The target is the Colicin D immunity protein domain-containing protein from Opitutus sp. ER46, and the binder is a nanobody; residues are numbered sequentially along each chain as shown.

Target sequence: MSRPLGILEEGKMKKIHKDCIKKYIELIGQYDSGDIDASAFEVLYIRKFKRESIDLPKDVFEELDRLFGDVDAYSPDDRDRVIGSIDEGALRMSAKRTLSALRLVCGIT

Starting binder sequence: QVQLQESGGGLVQAGGSLRLSCAVSGINLSFHKMYWYRQAPGKQRELVAIIRSFGRADYADSAKGRFTISRDNTKNTVYLQMDNLKPEDTAVYYCNAREGYDEYWGQGTQVTVSS

Modelled complex:
């Protein structure tokens, strides 16, 4: 299996899950495209993920949780590197990975 | 309108313990990273610990194994438990929060460890 989210067959996902995932795609896409910066993305993603009430498929939740870990570890401030923070380059790569995975799950190219 | 207020500092003998508190108003700890810094006389302010928004803690090497950062979201308060204190831990301790482009500091609390 080469996909990071495991197996969610195209077209079998519930509408409520698909609608929820599309909102993450929208937010992560805004960051990936440069429409919002890393600081705005951090605030918005943390709030959205911590407030998530939809019981998402396990593989989708795990991918969103992985991105959350990187968002939470991100800092623009070099003072934080001594405690294992990541820089924006690493954050951007992580967000792009998640964006691609979510688009695949929802059948978006 | 964001306010951070440290307390719990004082004089303690080497080997002793102190618990610092940082009372926070104007932001919700559930969504923010919180930091402890310290500054000894004549030295630069240095990072001691972070508690991240999901509760993961990370520590500078000088604090590992002796200090524990924690929080209570119902009291909107961050703590620094400091055990096995050494004279070199003598400093003013500050809590710090960041939100977007804004950075907030408390006024600090003095910790003095006597030998």

Every structure, contact and change in binding described here is computed from models, and none of it has been tested in the laboratory.

The first variant carries Gly100→Ser, in the CDR3 loop, and its predicted affinity is essentially unchanged. Gly100 only grazes the target's Ser39 and Val43, and Ser100 does the same. Adding a small hydroxyl-bearing side chain probably changes too little here to matter. The template keeps Gly100.

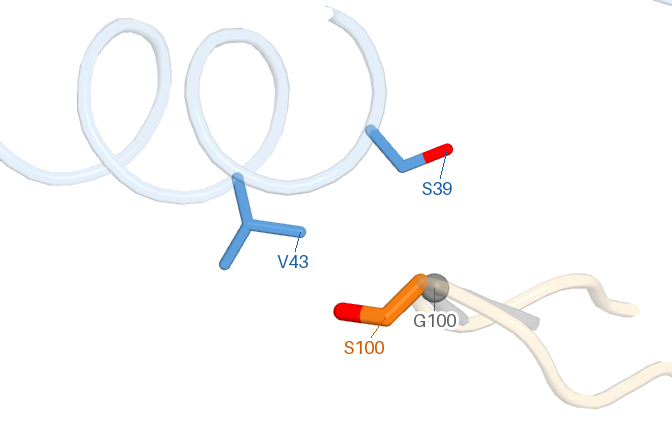
Close-up of Gly100→Ser near the target's Ser39 and Val43, with the old side chain in gray, the new one in orange and the target's residues in blue. Here and below, any dashes link polar atoms that lie close in one sampled model; only those that persist from model to model count as bonds in the text.

Next comes Arg98→Tyr, also in CDR3, and this edit is expected to hurt. In the template, Arg98 forms salt bridges with the target's Asp77 and Asp80, although it also lies near the like-charged Arg79. The model gives no reliable placement for Tyr98, so its contacts can't be compared. A likely reason for the loss is that neutral tyrosine cannot replace arginine's charge pairing with two acids. Arg98 stays.

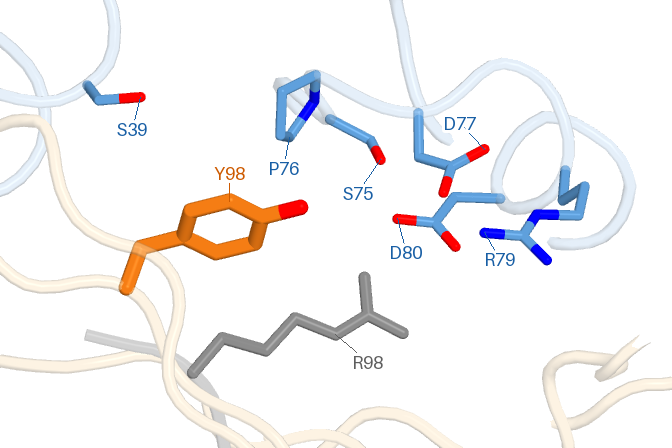
Close-up of Arg98→Tyr with the target's Ser39, Ser75, Pro76, Asp77, Arg79 and Asp80.

The following variant joins two edits, Arg52→Lys/Arg98→Ile, and predicted affinity decreases. Arg52 sits in CDR2, where its side chain packs against the target's Asp72 and hydrogen-bonds to the backbone of Asp72 and Ile83. Arg98 makes the acidic pairings already described. The variant's pose is too uncertain to show what replaces these contacts. Isoleucine's lack of charge beside Asp77 and Asp80 may contribute, but the pair cannot show how much of the loss belongs to Lys52. Neither edit is kept.

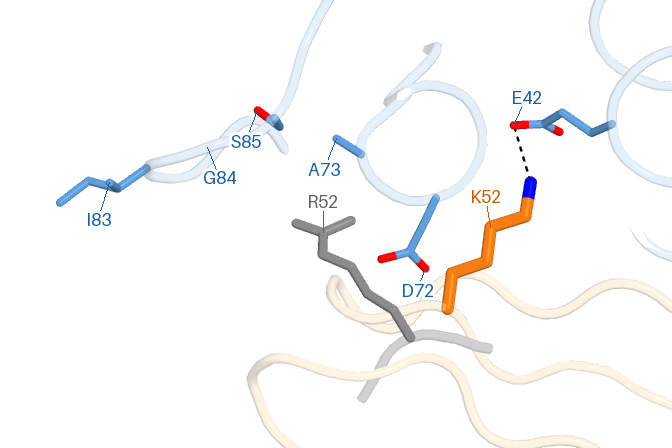
Close-up of Arg52→Lys with the target's Glu42, Asp72, Ala73, Ile83, Gly84 and Ser85.

Phe54→Arg/Arg98→Leu changes CDR2 and CDR3 together, for another predicted loss. In the template, Phe54 packs against Phe49, Lys50 and Phe68 of the target, while Arg98 pairs with Asp77 and Asp80. Once more there is no trustworthy pose for the variant. Leucine cannot supply the positive charge lost at position 98, which may explain part of the result; what Arg54 does on its own remains open. The template is unchanged.

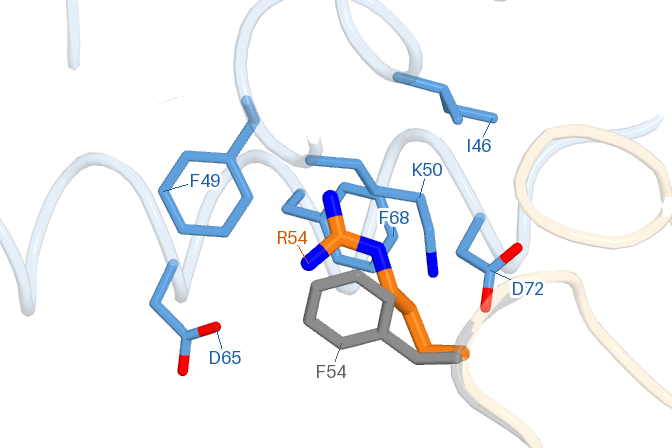
Close-up of Phe54→Arg, with the variant laid onto the earlier design's pose, near the target's Ile46, Phe49, Lys50, Asp65, Phe68 and Asp72.

With Ser53→Ala/Gly100→Glu, one edit in CDR2 and one in CDR3, the prediction barely moves. Ser53 hydrogen-bonds to the target's Asp72 through its side chain, and its backbone bonds to Lys50 and Asp72. Ala53 keeps the backbone bonds and packs against Ile46, but loses the side-chain bond. Glu100 packs against Val43 and forms a salt bridge with Arg47. Elsewhere, the binder's Leu47 and Ile50 lose their packing against the target's Ile83, and Arg52 loses its bond to that residue's backbone. The gains and losses may cancel, though the two edits cannot be judged separately. Ser53 and Gly100 remain.

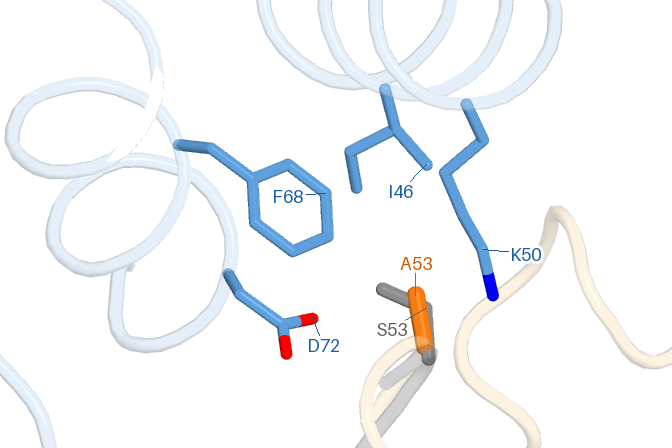
Close-up of Ser53→Ala with the target's Ile46, Lys50, Phe68 and Asp72.

Phe31→His/Arg98→Asn, which pairs a CDR1 edit with one in CDR3, is expected to hurt. Phe31 packs against three basic target residues, Arg47, Lys50 and Arg51, and Arg98 holds its two acidic partners. The variant has no dependable modeled pose. Asparagine is polar but uncharged, so lost attraction to Asp77 and Asp80 is a reasonable suspect. Whether histidine also falls short of phenylalanine's packing cannot be told from this pair. Both original residues stay.

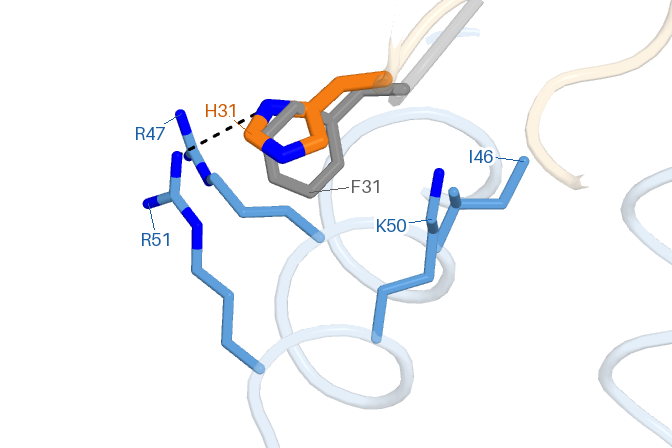
Close-up of Phe31→His with the target's Ile46, Arg47, Lys50 and Arg51.

Arg98→His tests the CDR3 position alone, and predicted affinity decreases. The template's salt bridges to Asp77 and Asp80 are again what is at stake, and again the model does not settle on a pose for the replacement. Histidine is shorter than arginine and mostly uncharged at neutral pH, so it is probably a weaker partner for these two acids. Arg98 is retained.

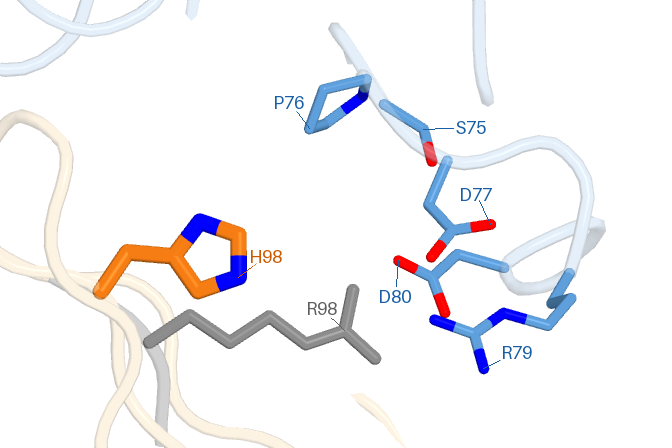
Close-up of Arg98→His with the target's Ser75, Pro76, Asp77, Arg79 and Asp80.

Tyr59→Phe, at the end of CDR2, leaves the prediction about where it was. Tyr59 makes only slight contact with the target's Ile83, and Phe59 does likewise. The edit removes a hydroxyl but keeps the aromatic ring, and that hydroxyl has no listed bond to the target, which probably explains the small effect. The template keeps Tyr59.

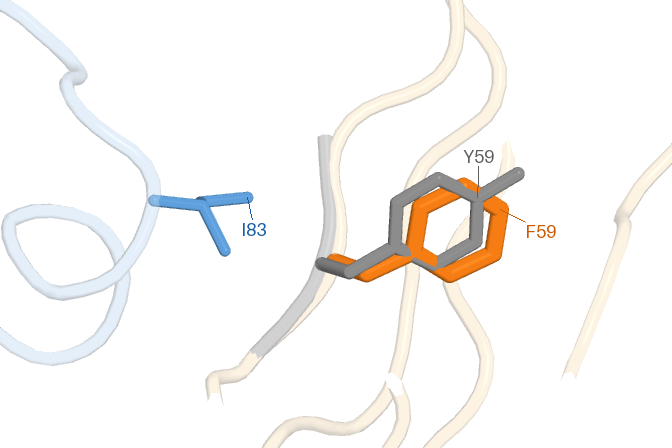
Close-up of Tyr59→Phe beside the target's Ile83.

One position earlier in CDR2, Asp58→Val brings a predicted loss. Asp58 has only a marginal contact with the target's Ile83, so a greasy valine might have seemed a natural neighbor for that isoleucine. The variant's pose is unreliable, however, and the template's contacts do not explain the decline. Asp58 stays.

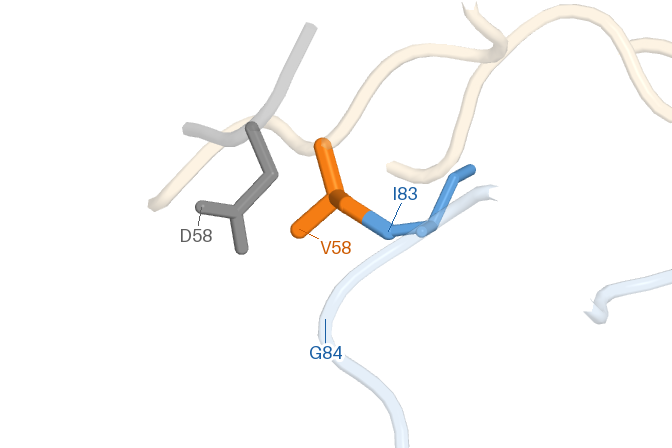
Close-up of Asp58→Val with the target's Ile83 and Gly84.

Phe54→Lys revisits CDR2 with a single edit, and it yields a large predicted gain. Phe54 packed against the target's Phe49, Lys50 and Phe68. Lys54 keeps the contact with Phe68, forms a salt bridge with Asp65, and gains a bond from its own backbone to Asp72. Nearby, the binder's Arg52 now bonds to Ser85 and to the backbone of Ala73, and Arg56 to the backbone of Gly84. In exchange, Leu47 and Ile50 lose their packing on Ile83, and Lys33 its bond to the backbone of Asp72. A plausible reason for the gain is that lysine's positive charge suits a site with Asp65 within reach. Lys54 enters the template.

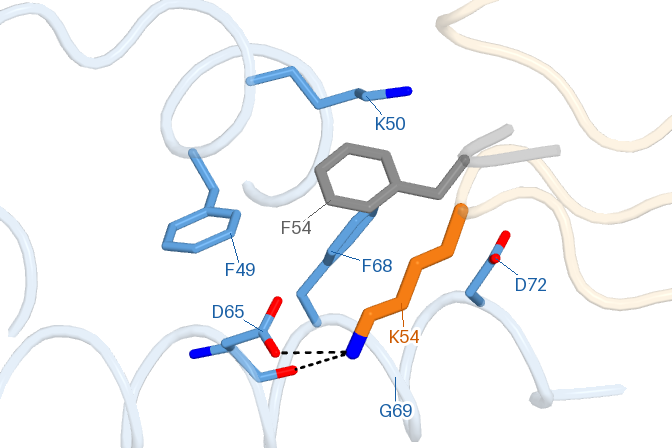
Close-up of Phe54→Lys with the target's Phe49, Lys50, Asp65, Phe68, Gly69 and Asp72.

Lys54→Ser acts on that same position, and predicted affinity increases again, this time by a plain rather than a large step. Ser54 gives up the salt bridge with Asp65. It still packs against Phe68 and keeps its backbone bond to Asp72, and it adds a side-chain hydrogen bond to Asp72. The binder's Lys33, in CDR1, also gains bonds to the backbone of Val71 and Asp72. Perhaps a short polar side chain fits more easily beside Asp72 than a long charged one; in any case, the Asp65 salt bridge is not essential. Ser54 replaces Lys54 in the template.

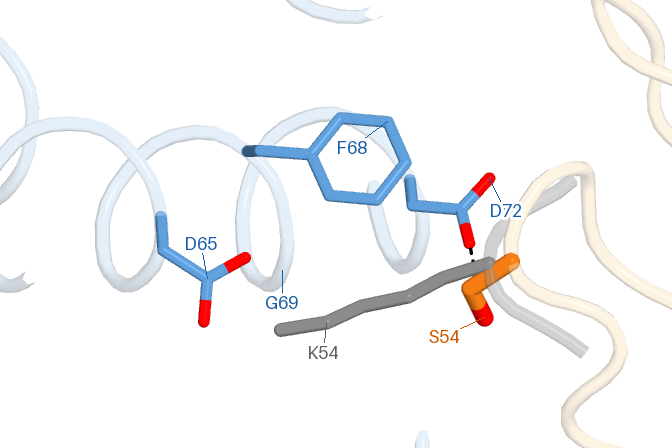
Close-up of Lys54→Ser with the target's Asp65, Phe68, Gly69 and Asp72.

Ser54→Ile/Arg98→His combines CDR2 and CDR3 edits, and the predicted loss is large. In the current template, Ser54 touches Phe68 and bonds twice with Asp72, once through its backbone and once through its side chain. Arg98 now has a salt bridge with Asp80 but no longer with Asp77. No confident contacts can be read for either replacement. Isoleucine's side chain cannot hydrogen-bond to Asp72, which may be part of the problem, but the share due to His98 is unknown. Both edits are dropped.

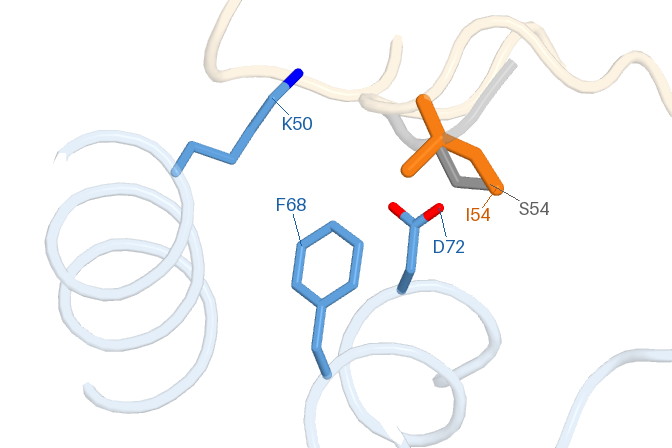
Close-up of Ser54→Ile with the target's Lys50, Phe68 and Asp72.

Arg52→Trp, in CDR2, is expected to hurt. Arg52 packs against Asp72 and Ala73 and hydrogen-bonds to Ser85 and to the backbone of Asp72. Trp52 covers much the same ground, touching Asp72, Ala73 and Ser85, but both hydrogen bonds disappear. Leu47 and Ile50 regain their packing on the target's Ile83, while Lys33 loses its bond to the backbone of Val71. The likely lesson is that tryptophan's bulk does not make up for arginine's hydrogen bonds. Arg52 remains.

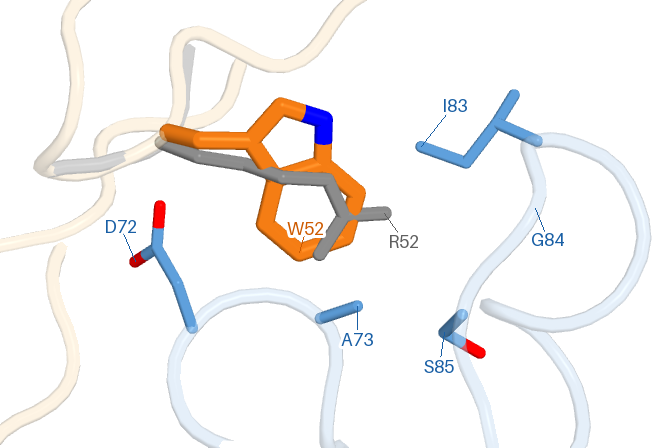
Close-up of Arg52→Trp with the target's Asp72, Ala73, Ile83, Gly84 and Ser85.

For Ser54→Arg, also in CDR2, predicted affinity decreases. Arg54 forms a salt bridge with Asp65, packs against Phe68 and keeps the backbone bond to Asp72. What goes missing is serine's side-chain bond to Asp72, along with Lys33's bond to the backbone of Val71. Attraction to Asp65 evidently does not compensate in the model, possibly because the long arginine gives up serine's compact fit beside Asp72. The template keeps Ser54.

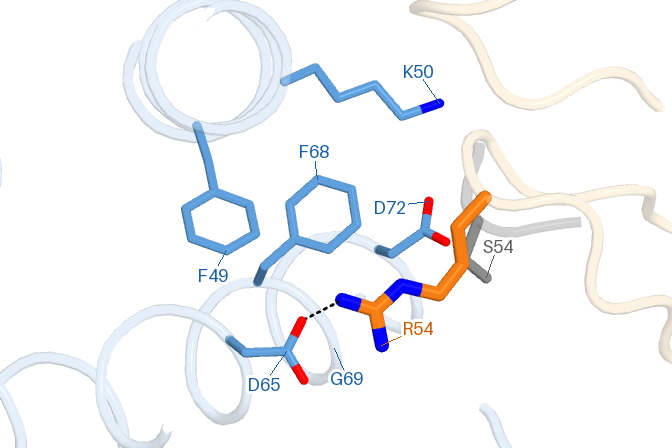
Close-up of Ser54→Arg with the target's Phe49, Lys50, Asp65, Phe68, Gly69 and Asp72.

Asp58→His makes almost no difference to the prediction. In this template Asp58 packs against the target's Val82, and His58 does too. Around it, contacts shuffle: Ile50 now packs on Asp80 and Arg52 bonds to that residue's backbone, while Leu47 loses its packing there and Lys33 loses both its packing on Asp72 and its bond to the backbone of Val71. Histidine is still polar and preserves the local contact, which may be why it is tolerated. Asp58 stays in place.

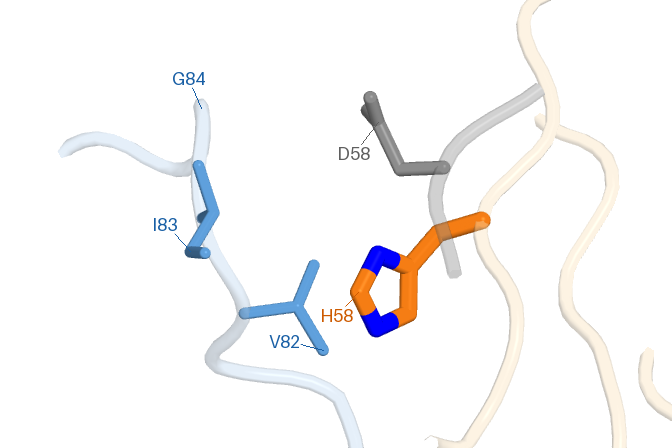
Close-up of Asp58→His with the target's Val82, Ile83 and Gly84.

Arg98→Gln returns to CDR3, and the variant is predicted to bind about as well as the template. Arg98's salt bridge with Asp80 shrinks to a light touch by Gln98. The binder's Glu99 gains packing against Val43, and Lys33 loses its bond to the backbone of Val71. Removing the charge sacrifices one attraction but also relieves the closeness to the target's Arg79, and these effects may offset each other now that Asp77 is no longer a partner. Arg98 is kept.

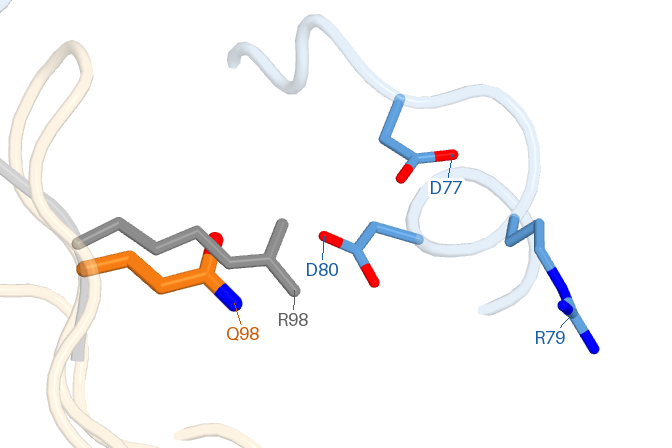
Close-up of Arg98→Gln with the target's Asp77, Arg79 and Asp80.

Arg52→Ser, in CDR2, gives a large predicted loss. Ser52 makes a hydrogen bond with Asp72, but arginine's packing on Asp72 and Ala73 is gone, as are its bonds to Ser85 and to the backbone of Asp72. The disturbance spreads: Tyr35 loses its packing on Asp80, and Arg98 its salt bridge with the same residue. Serine is probably too short to span the contacts that arginine reaches. The template retains Arg52.

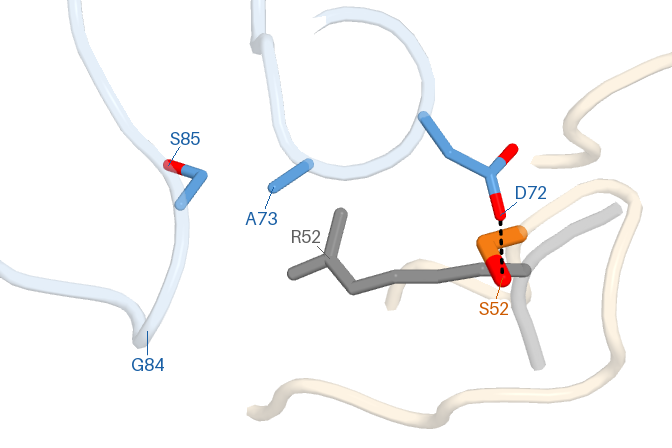
Close-up of Arg52→Ser with the target's Asp72, Ala73, Gly84 and Ser85.

Ser30→Thr, in CDR1, has little predicted effect. Ser30 meets the target through a backbone hydrogen bond to Lys50, and Thr30 preserves it. Leu47 and Ile50 pick up packing on Ile83, and Arg52 a bond to that residue's backbone, while Tyr35 loses its packing on Asp80. Since the main contact runs through the backbone, such a modest side-chain change probably has little leverage. Ser30 stays.

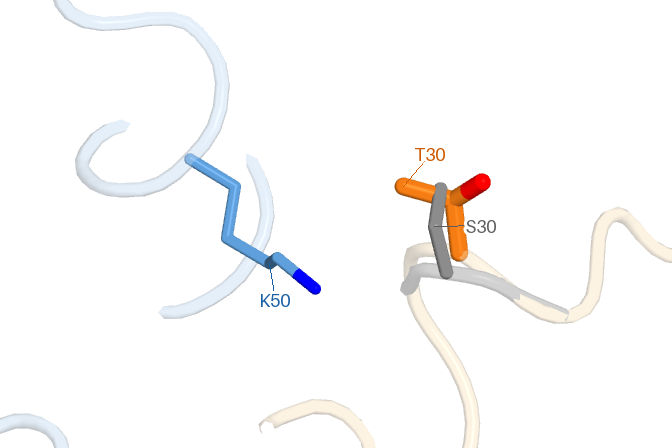
Close-up of Ser30→Thr beside the target's Lys50.

Ser30→Ile/Ser53→Thr pairs a CDR1 edit with one in CDR2, and it brings a large predicted gain. Ile30 loses the backbone bond to Lys50 and merely brushes that residue. Thr53 keeps all of Ser53's hydrogen bonds, from its backbone to Lys50 and Asp72 and from its side chain to Asp72, and adds packing against Ile46. Glu99 also packs against Val43, and the binder's Arg71 no longer sits close to the like-charged Lys50. Threonine's extra methyl group, added without losing the hydroxyl, offers a plausible reason, but neither edit was tried alone, so the credit cannot be divided. Both enter the template.

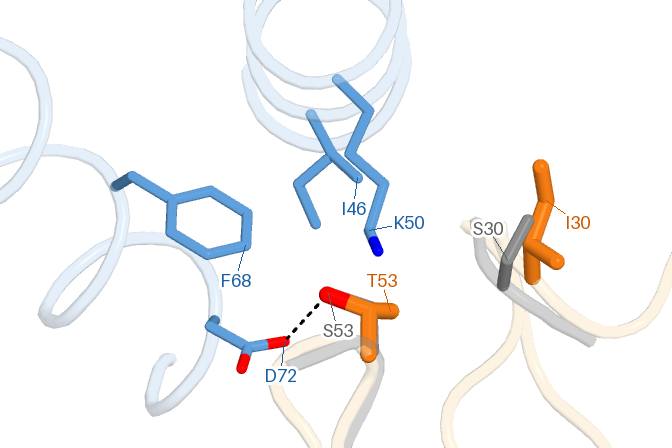
Close-up of Ser53→Thr and Ser30→Ile with the target's Ile46, Lys50, Phe68 and Asp72.

This variant is the best design overall, with a large predicted gain over the start. It differs from the starting binder by three edits: Ser30→Ile, Ser53→Thr and Phe54→Ser.

Best binder sequence: QVQLQESGGGLVQAGGSLRLSCAVSGINLIFHKMYWYRQAPGKQRELVAIIRTSGRADYADSAKGRFTISRDNTKNTVYLQMDNLKPEDTAVYYCNAREGYDEYWGQGTQVTVSS

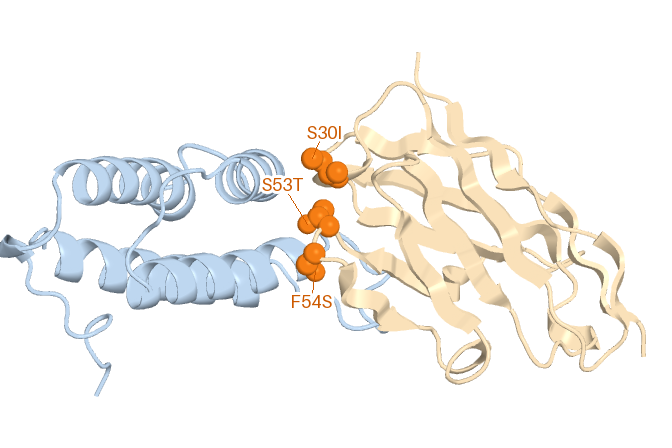
The whole final complex, with the target in pale blue, the binder in pale orange and the side chains that differ from the start shown as orange spheres.

What does this target want from a binder? The predictions favor a CDR2 loop built around hydrogen bonds to Asp72 and its neighbors. Position 52 calls for arginine, long enough to pack on Asp72 and Ala73 while bonding to Ser85. Tryptophan keeps the packing but not the bonds, serine is too short, and lysine was tried only alongside a change at position 98.

Position 54 favors a small polar residue. Serine is predicted to beat lysine, which in turn beats phenylalanine, and arginine falls behind serine despite its salt bridge with Asp65. Isoleucine looks unpromising, though it was tested only together with Arg98→His. At position 53, threonine is attractive because it can touch Ile46 and still bond to Asp72, but its benefit has not been separated from that of isoleucine at position 30. Threonine at position 30 changes little.

In CDR3, arginine at position 98 is the safer choice beside Asp77 and Asp80. Tyrosine and histidine were each predicted to be worse in the original setting, whereas glutamine was tolerated once position 54 had become serine and only Asp80 remained paired. That makes the need for charge dependent on the surrounding design. Position 100 accepts serine, and position 59 accepts phenylalanine, with little effect. At position 58, aspartate or histidine is preferable to valine.

Several other positions carry the modeled interface without having been tested on their own. Lys33 pairs with the target's Glu42, Phe31 packs among Arg47, Lys50 and Arg51, Glu99 pairs with Arg47, Glu103 pairs with Arg79, and Tyr101 bonds with Asp37. Their contacts suggest keeping negative side chains opposite the target's basic residues, positive ones opposite its acids, and an aromatic ring at position 31. Above all, the predictions caution against trading a well-placed hydrogen bond for bulk, or assuming that one more salt bridge must improve the design.